Side-chain variants of a minibinder against a DUF1257 domain-containing protein

The binder covers a surface of the target, a bacterial DUF1257 domain-containing protein, where a helix runs beside the exposed edge of a β-sheet. The sheet edge offers backbone hydrogen bonds, and alanine, leucine and aromatic side chains lie between it and the helix. The 63-residue binder meets this surface mainly with its second helix and second strand.

Target sequence: MSHISRLKTRFVEKRYLLEALRDLGYEPEEGDLEIHSVRGKRTAVEIRIQPPLSYPIGFRKVKGAYEIVADWFGVMGVRPREFKQQLAQRYAYHAARDQLEAQGFTLVEETNEAGQIHLLLRRIG

Starting binder: DKAVARSLARAKANGEKITVAELREQHRQLTSVVRRTMRLFPSVRVSSRFVRDDTWEVTLTIR

Predicted starting complex, target first:
């Protein structure tokens, strides 16, 4: 039965979430937004993406972490568990890179291949 | 400290002038980030290794 569901995540920082969404090929919108279900129910979200020919996927921060909000009946071409895992990898990449750069490491090279992200980093100093 | 010793031996074999103190500090900093990342995101495997010329490789993989 169609309904809006919520998936809990550990995504705390909006900037890393937005970059992760862009890495996956989406153009996230920010604001006081909403998503809708196949049956016309609406709920408030802070970030929204629009998969091609699909109902929207939204994100809302609850108790300090984002939840993924969608009517998965209406979402086309995106599997919830797989999407969450891919998003977690991209989010983790951005968070880890920022921490390493803050400690004086510099990204020398990055490659992305078959579900692996390889970073070459050098510490200058 | 076996990882540090191995990395230092590799650097010396390659003629690199990294000190033990520098390598230990870099290892500590990388390990701290790697461990935190995996703690926050259990579905992501993160590893690191020293390559050469004060260069480290970090790899992130979906489990």
């Amino acid at each position: 039965m169609s309904h809006i569901s919520r998936l809990k995540t550990r995504f705390v920082e909006k900037r890393y979430l937005l970059e992760a969404l862009r890495d996956l090929g989406y153009e996230p919108e920010e604001g006081d937004l909403e998503i809708h279900s196949v049956r016309g129910k609406r709920t408030a979200v802070e970030i929204r993406i629009q998969p091609p020919l699909s109902y929207p996927i939204g994100f809302r921060k609850v108790k300090g972490a984002y939840e993924i909000v969608a009517d998965w009946f209406g979402v086309m071409g995106v599997r919830p568990r797989e999407f969450k895992q891919q998003l977690a990898q991209r989010y983790a990449y951005h968070a880890a890179r920022d921490q390493l750069e803050a400690q004086g490491f510099t990204l020398v090279e990055e490659t992305n291949e078959a579900g692996q992200i390889h970073l070459l980093l050098r510490r200058i100093g | 400290d076996k990882a540090v010793a191995r990395s230092l031996a590799r650097a010396k074999a390659n003629g690199e002038k990294i000190t033990v103190a520098e390598l230990r500090e870099q290892h500590r900093q990388l390990t701290s980030v790697v461990r935190r990342t995996m703690r926050l995101f259990p579905s992501v495997r993160v590893s690191s290794r020293f390559v050469r010329d004060d260069t480290w490789e970090v790899t992130l993989t979906i489990r």

All structures and binding effects described here are predictions, and none has been measured. Each candidate is made from the best design so far, called the parent, and is compared with it.

The first candidate, V44N with I62H, is predicted to bind far less avidly than the parent. Binder Val44, in the first strand, rests on target Ala88 and Gln89, while Ile62, in the second, lies against target Gln85, Gln86 and Gln89. With both made polar, the binder cannot be placed reliably. Lost nonpolar packing is a plausible cause, though neither mutation is isolated.

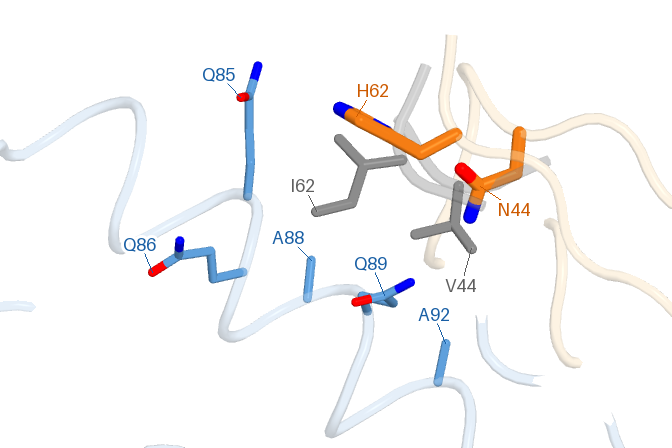
V44N and I62H laid onto the parent's pose near target Gln85, Gln86, Ala88 and Gln89, with old side chains gray, new ones orange and target residues blue. Only one of the repeated predictions is pictured each time, with dashes for its possible hydrogen bonds; only those that persist from model to model count as bonds in the text.

For P42V with V58I, the predicted outcome is a large loss. Binder Pro42, in a loop, only grazes target Arg10, and valine there makes no lasting contact. Strand residue 58 switches its backbone pairing from target Leu119 to Leu121 as the binder shifts. Either a less constrained loop or the bulkier strand residue could be responsible.

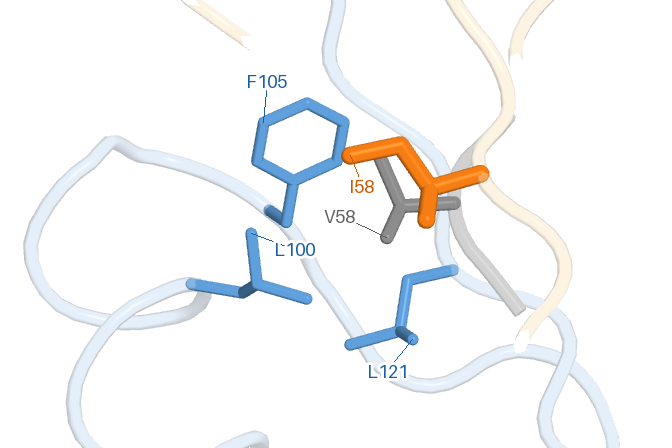
V58I with target Leu100, Phe105 and Leu121, the parent laid onto the new pose.

Modelling L30V suggests better binding. In the binder's second helix, Leu30 touches target Leu100 and Phe105, whereas valine reaches only Phe105. Elsewhere, binder Thr37, Asp54 and Leu60 gain packing against target Ala92, Arg123 and Leu119, respectively. The smaller side chain may let this particular design settle more closely. The candidate becomes the parent.

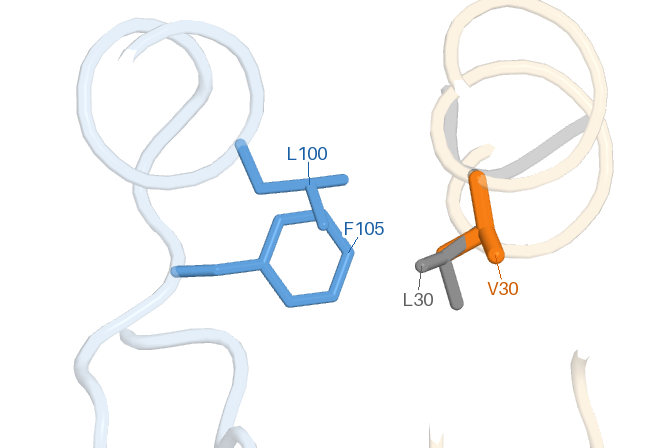
L30V beside target Leu100 and Phe105.

When D54Y with L60S is set against this parent, its computed binding is inferior. Binder Tyr54, in a loop, keeps the contacts with target Arg123 and adds Ile124. Ser60, in the second strand, retains the backbone hydrogen bonds but gives up leucine's packing against target Ala92, Tyr93, Ile117 and Leu119. Vacating that hydrophobic site is the likelier cause, although the mutations are not separated.

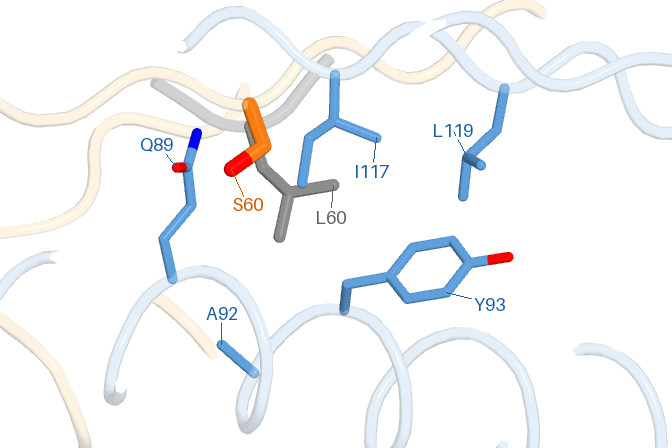
L60S among target Gln89, Ala92, Tyr93, Ile117 and Leu119.

Next comes V58L, whose predicted binding is on par with the parent's. Binder residue 58 keeps its backbone pairing with target Leu119 and trades packing on Leu121 for Leu100. One hydrophobic contact seems to stand in for another, and the parent keeps valine.

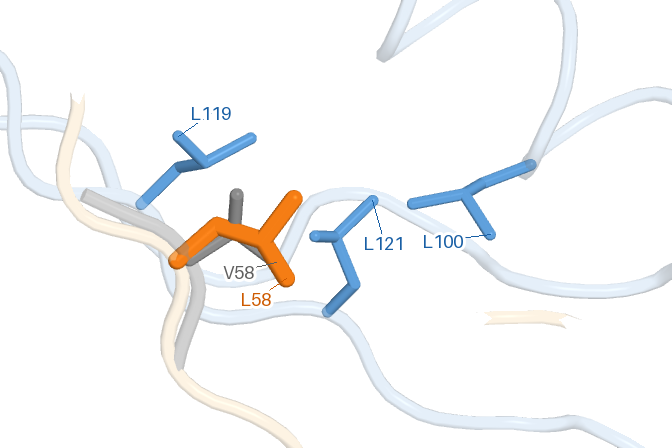
V58L with target Leu100, Leu119 and Leu121.

The R36Y candidate is expected to bind about as well as the parent. At this position in the binder's second helix, arginine and tyrosine both lean on target Gln99, so the positive charge appears dispensable.

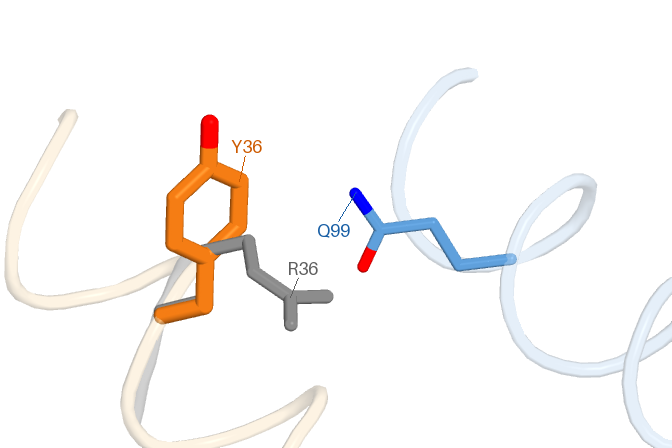
R36Y beside target Gln99.

For I62P, the computed outcome is a wash. Binder Pro62 still touches target Gln85 but exchanges Gln86 and Gln89 for Gly115. Proline often disrupts strands, and may be tolerated here because it sits almost at the end of the chain.

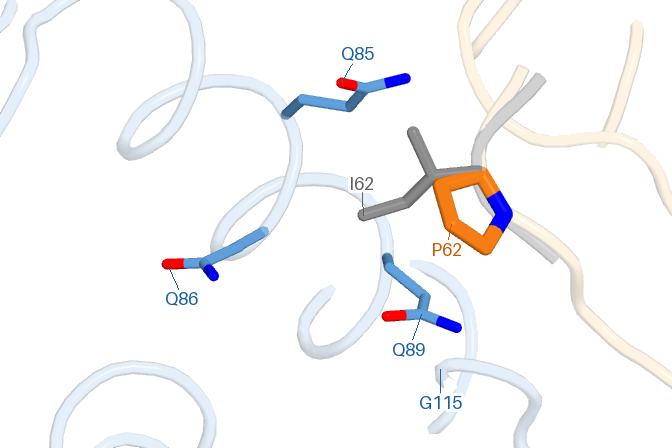
I62P near target Gln85, Gln86, Gln89 and Gly115.

Modelling D53A with D54H points to improved binding. In the loop before the binder's second strand, Asp53 has no stable partner, and alanine just brushes target Arg122. His54 keeps the backbone hydrogen bond to target Arg123 but loses the packing against it. These contacts do not explain the gain, and neither mutation can be credited alone. Both join L30V in the new parent.

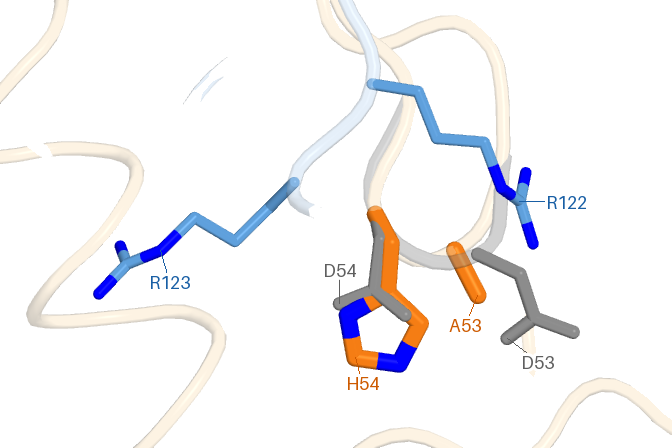
D53A and D54H beside target Arg122 and Arg123.

Set against that parent, R36K with E57V is indistinguishable in predicted binding. Binder Lys36 scarcely reaches target Gln99. On the second strand, Glu57 hydrogen-bonds to target His118, whereas valine packs against Leu120, perhaps offsetting the lost bond.

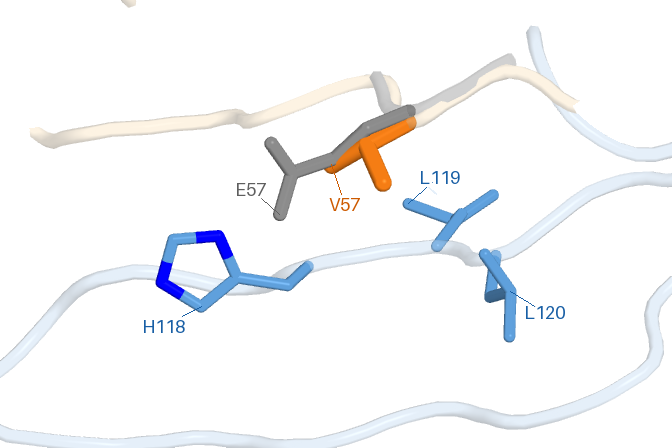
E57V with target His118, Leu119 and Leu120.

The candidate assessed next is V58M, and its modelled binding matches the parent's. Binder Met58 reaches target Leu100 and Phe105, and its backbone pairs with Leu121 instead of Leu119. The binder shifts, losing helix contacts at Gln26 and Gln29 while gaining others at Val33 and Thr37. A similar shift accompanies P42V with V58I, so movement alone probably does not account for that loss.

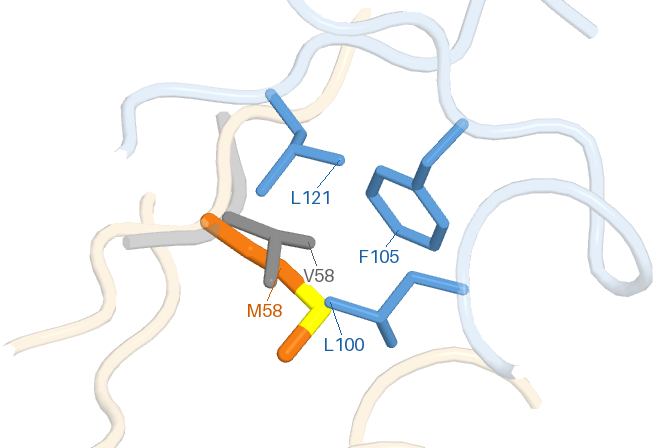
V58M with target Leu100, Phe105 and Leu121, the parent laid onto the new pose.

The L60Q candidate is expected to bind less avidly than the parent. Binder Gln60 leaves leucine's site for target Ala96, Leu100 and Leu121, and its backbone pairs with Leu119 instead of Ile117. Binder Thr37 and Val44 also lose packing on the target helix. This single mutation suggests that a polar amide suits the original hydrophobic site poorly.

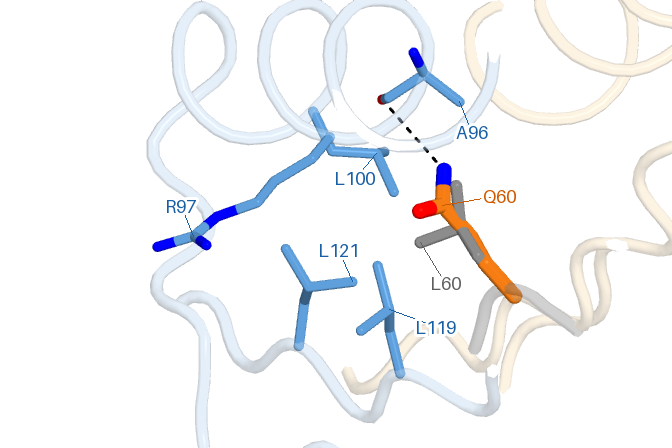
L60Q with target Ala96, Leu100, Leu119 and Leu121, the parent laid onto the new pose.

For V33N, the predicted outcome is a large loss. Val33, in the binder's second helix, nestles against target Ala96, Gln99 and Leu100. Asparagine only skims target Gln103, and the binder adopts a different pose. Burying an amide on this largely nonpolar patch is probably too costly.

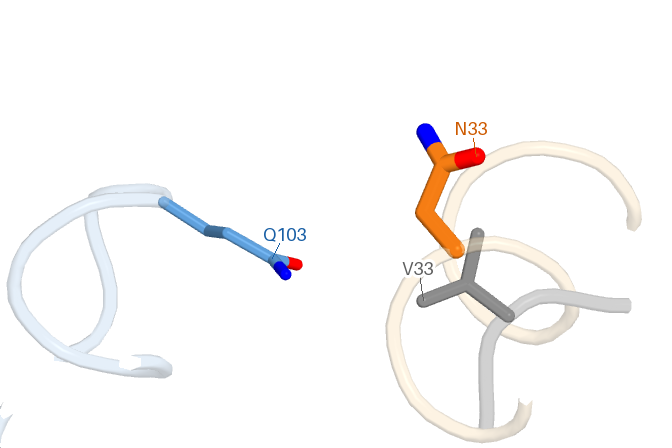
V33N near target Gln103, the parent laid onto the new pose.

Modelling R36G suggests unchanged binding. Glycine removes the binder's contact between Arg36 and target Gln99, which implies that this contact contributes little.

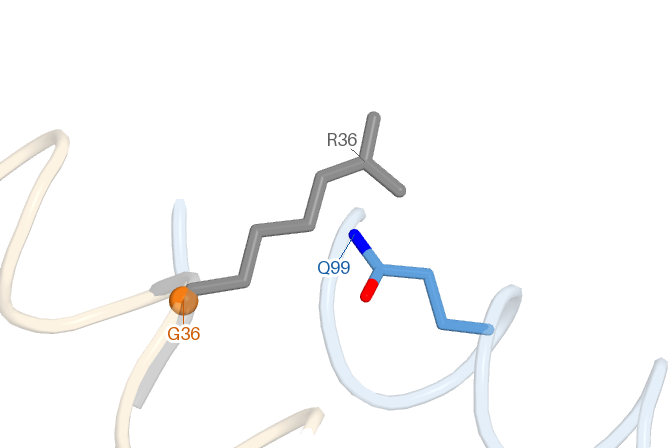
R36G near target Gln99.

Compared with the parent, N14R with L40R is computed to bind equally well. Position 14, in the binder's first helix, has no regular target contact with either side chain. In the second helix, Arg40 keeps leucine's backbone hydrogen bond to target Arg10 and adds a bond to that residue's backbone. Binder Arg52 also no longer sits near the like-charged target Arg122, yet no net benefit appears.

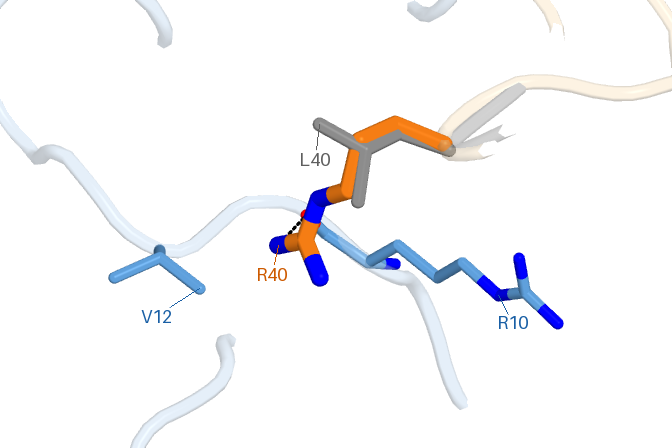
L40R beside target Arg10 and Val12.

Next is V33T with I62Y, whose predicted binding is weaker than the parent's. Binder Thr33 preserves valine's packing and adds a hydrogen bond to target Gln99. Tyr62 leaves target Gln85 and Gln86, keeps Gln89 and pairs its backbone with Gly115. Binder Thr37, Val44 and Glu57 lose contacts as well. The new bonds apparently fail to compensate, though either mutation could be at fault.

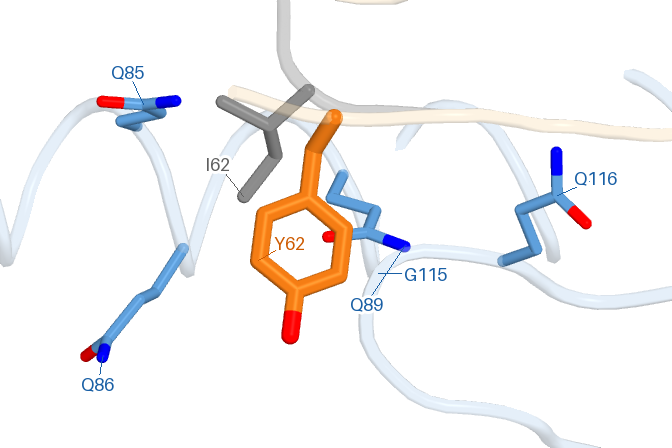
I62Y among target Gln85, Gln86, Gln89 and Gly115.

The candidate combining R36Q and H54S is predicted to bind less tightly than the parent. Binder Gln36 loses touch with target Gln99, while Ser54 keeps the backbone bond to target Arg123 and adds packing there. Since position 36 tolerates even glycine, suspicion falls on H54S, but the contacts offer no clear reason.

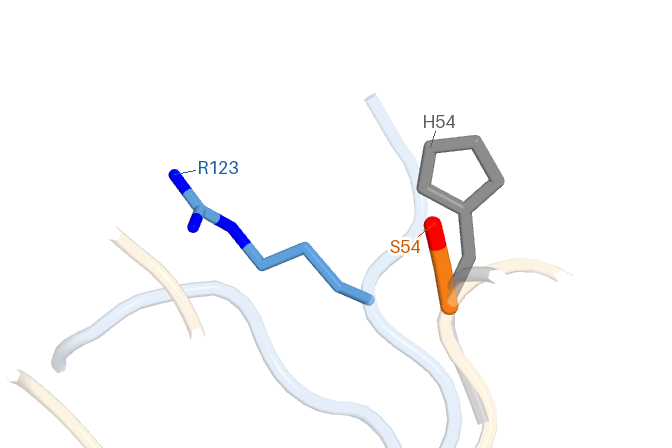
H54S beside target Arg123.

For L40D, the modelled outcome is neither gain nor loss. Binder Asp40 loses the backbone hydrogen bond to target Arg10 and makes only glancing contact with it, despite their opposite charges. That bond seems to matter little.

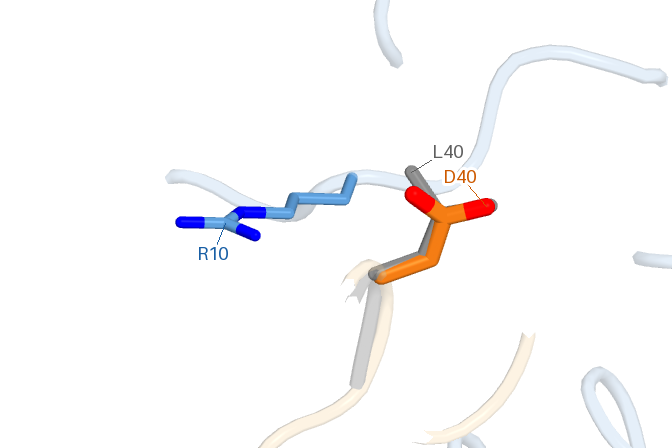
L40D near target Arg10.

Modelling V30L, which restores the starting residue, suggests no change in binding. Binder Leu30 regains target Leu100, while binder Trp56 loses its packing on target Phe105. The earlier advantage of valine may therefore depend on the surrounding sequence, which now differs at positions 53 and 54.

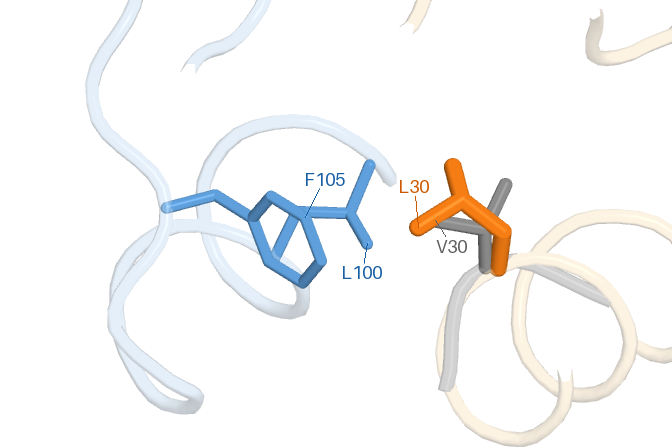
V30L beside target Leu100 and Phe105.

The best design overall carries L30V, D53A and D54H, and is predicted to bind far better than the starting binder, with a confidently modelled interface.

Final binder: DKAVARSLARAKANGEKITVAELREQHRQVTSVVRRTMRLFPSVRVSSRFVRAHTWEVTLTIR

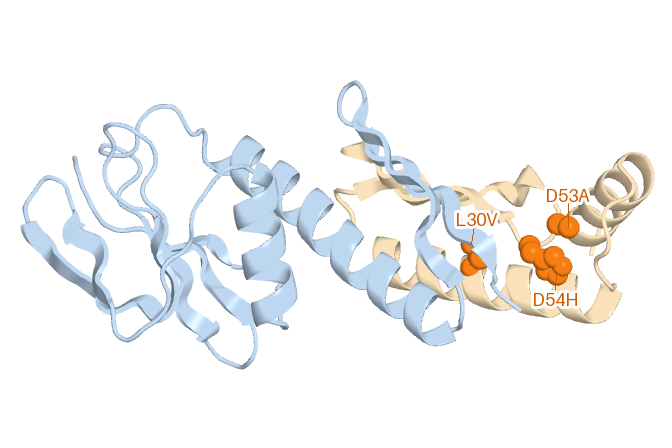
The whole final complex, with the target pale blue, the binder pale orange and the side chains changed by L30V, D53A and D54H as orange spheres.

For this target, the predictions favor a binder strand that pairs with the sheet edge from target Ile117 to Arg123, backed by nonpolar side chains against the target helix. The clearest needs are a compact hydrophobic residue at binder position 33, facing target Ala96 and Leu100, and a leucine-like one at position 60, between the target's helix and strand. Asparagine at 33 and glutamine at 60 are best avoided, as is making binder Val44 and Ile62 polar together. Binder Phe41 and Trp56 supply aromatic packing, but their importance is untested.

The predictions accept valine or leucine at binder position 30 in the final design, and valine, leucine or methionine at 58, but disfavor Ile58 combined with Val42. In the loop before the pairing strand they prefer Ala53 with His54 to a pair of aspartates. Binder positions 36 and 40 tolerate very different side chains, and are the places where variation is least expected to affect binding.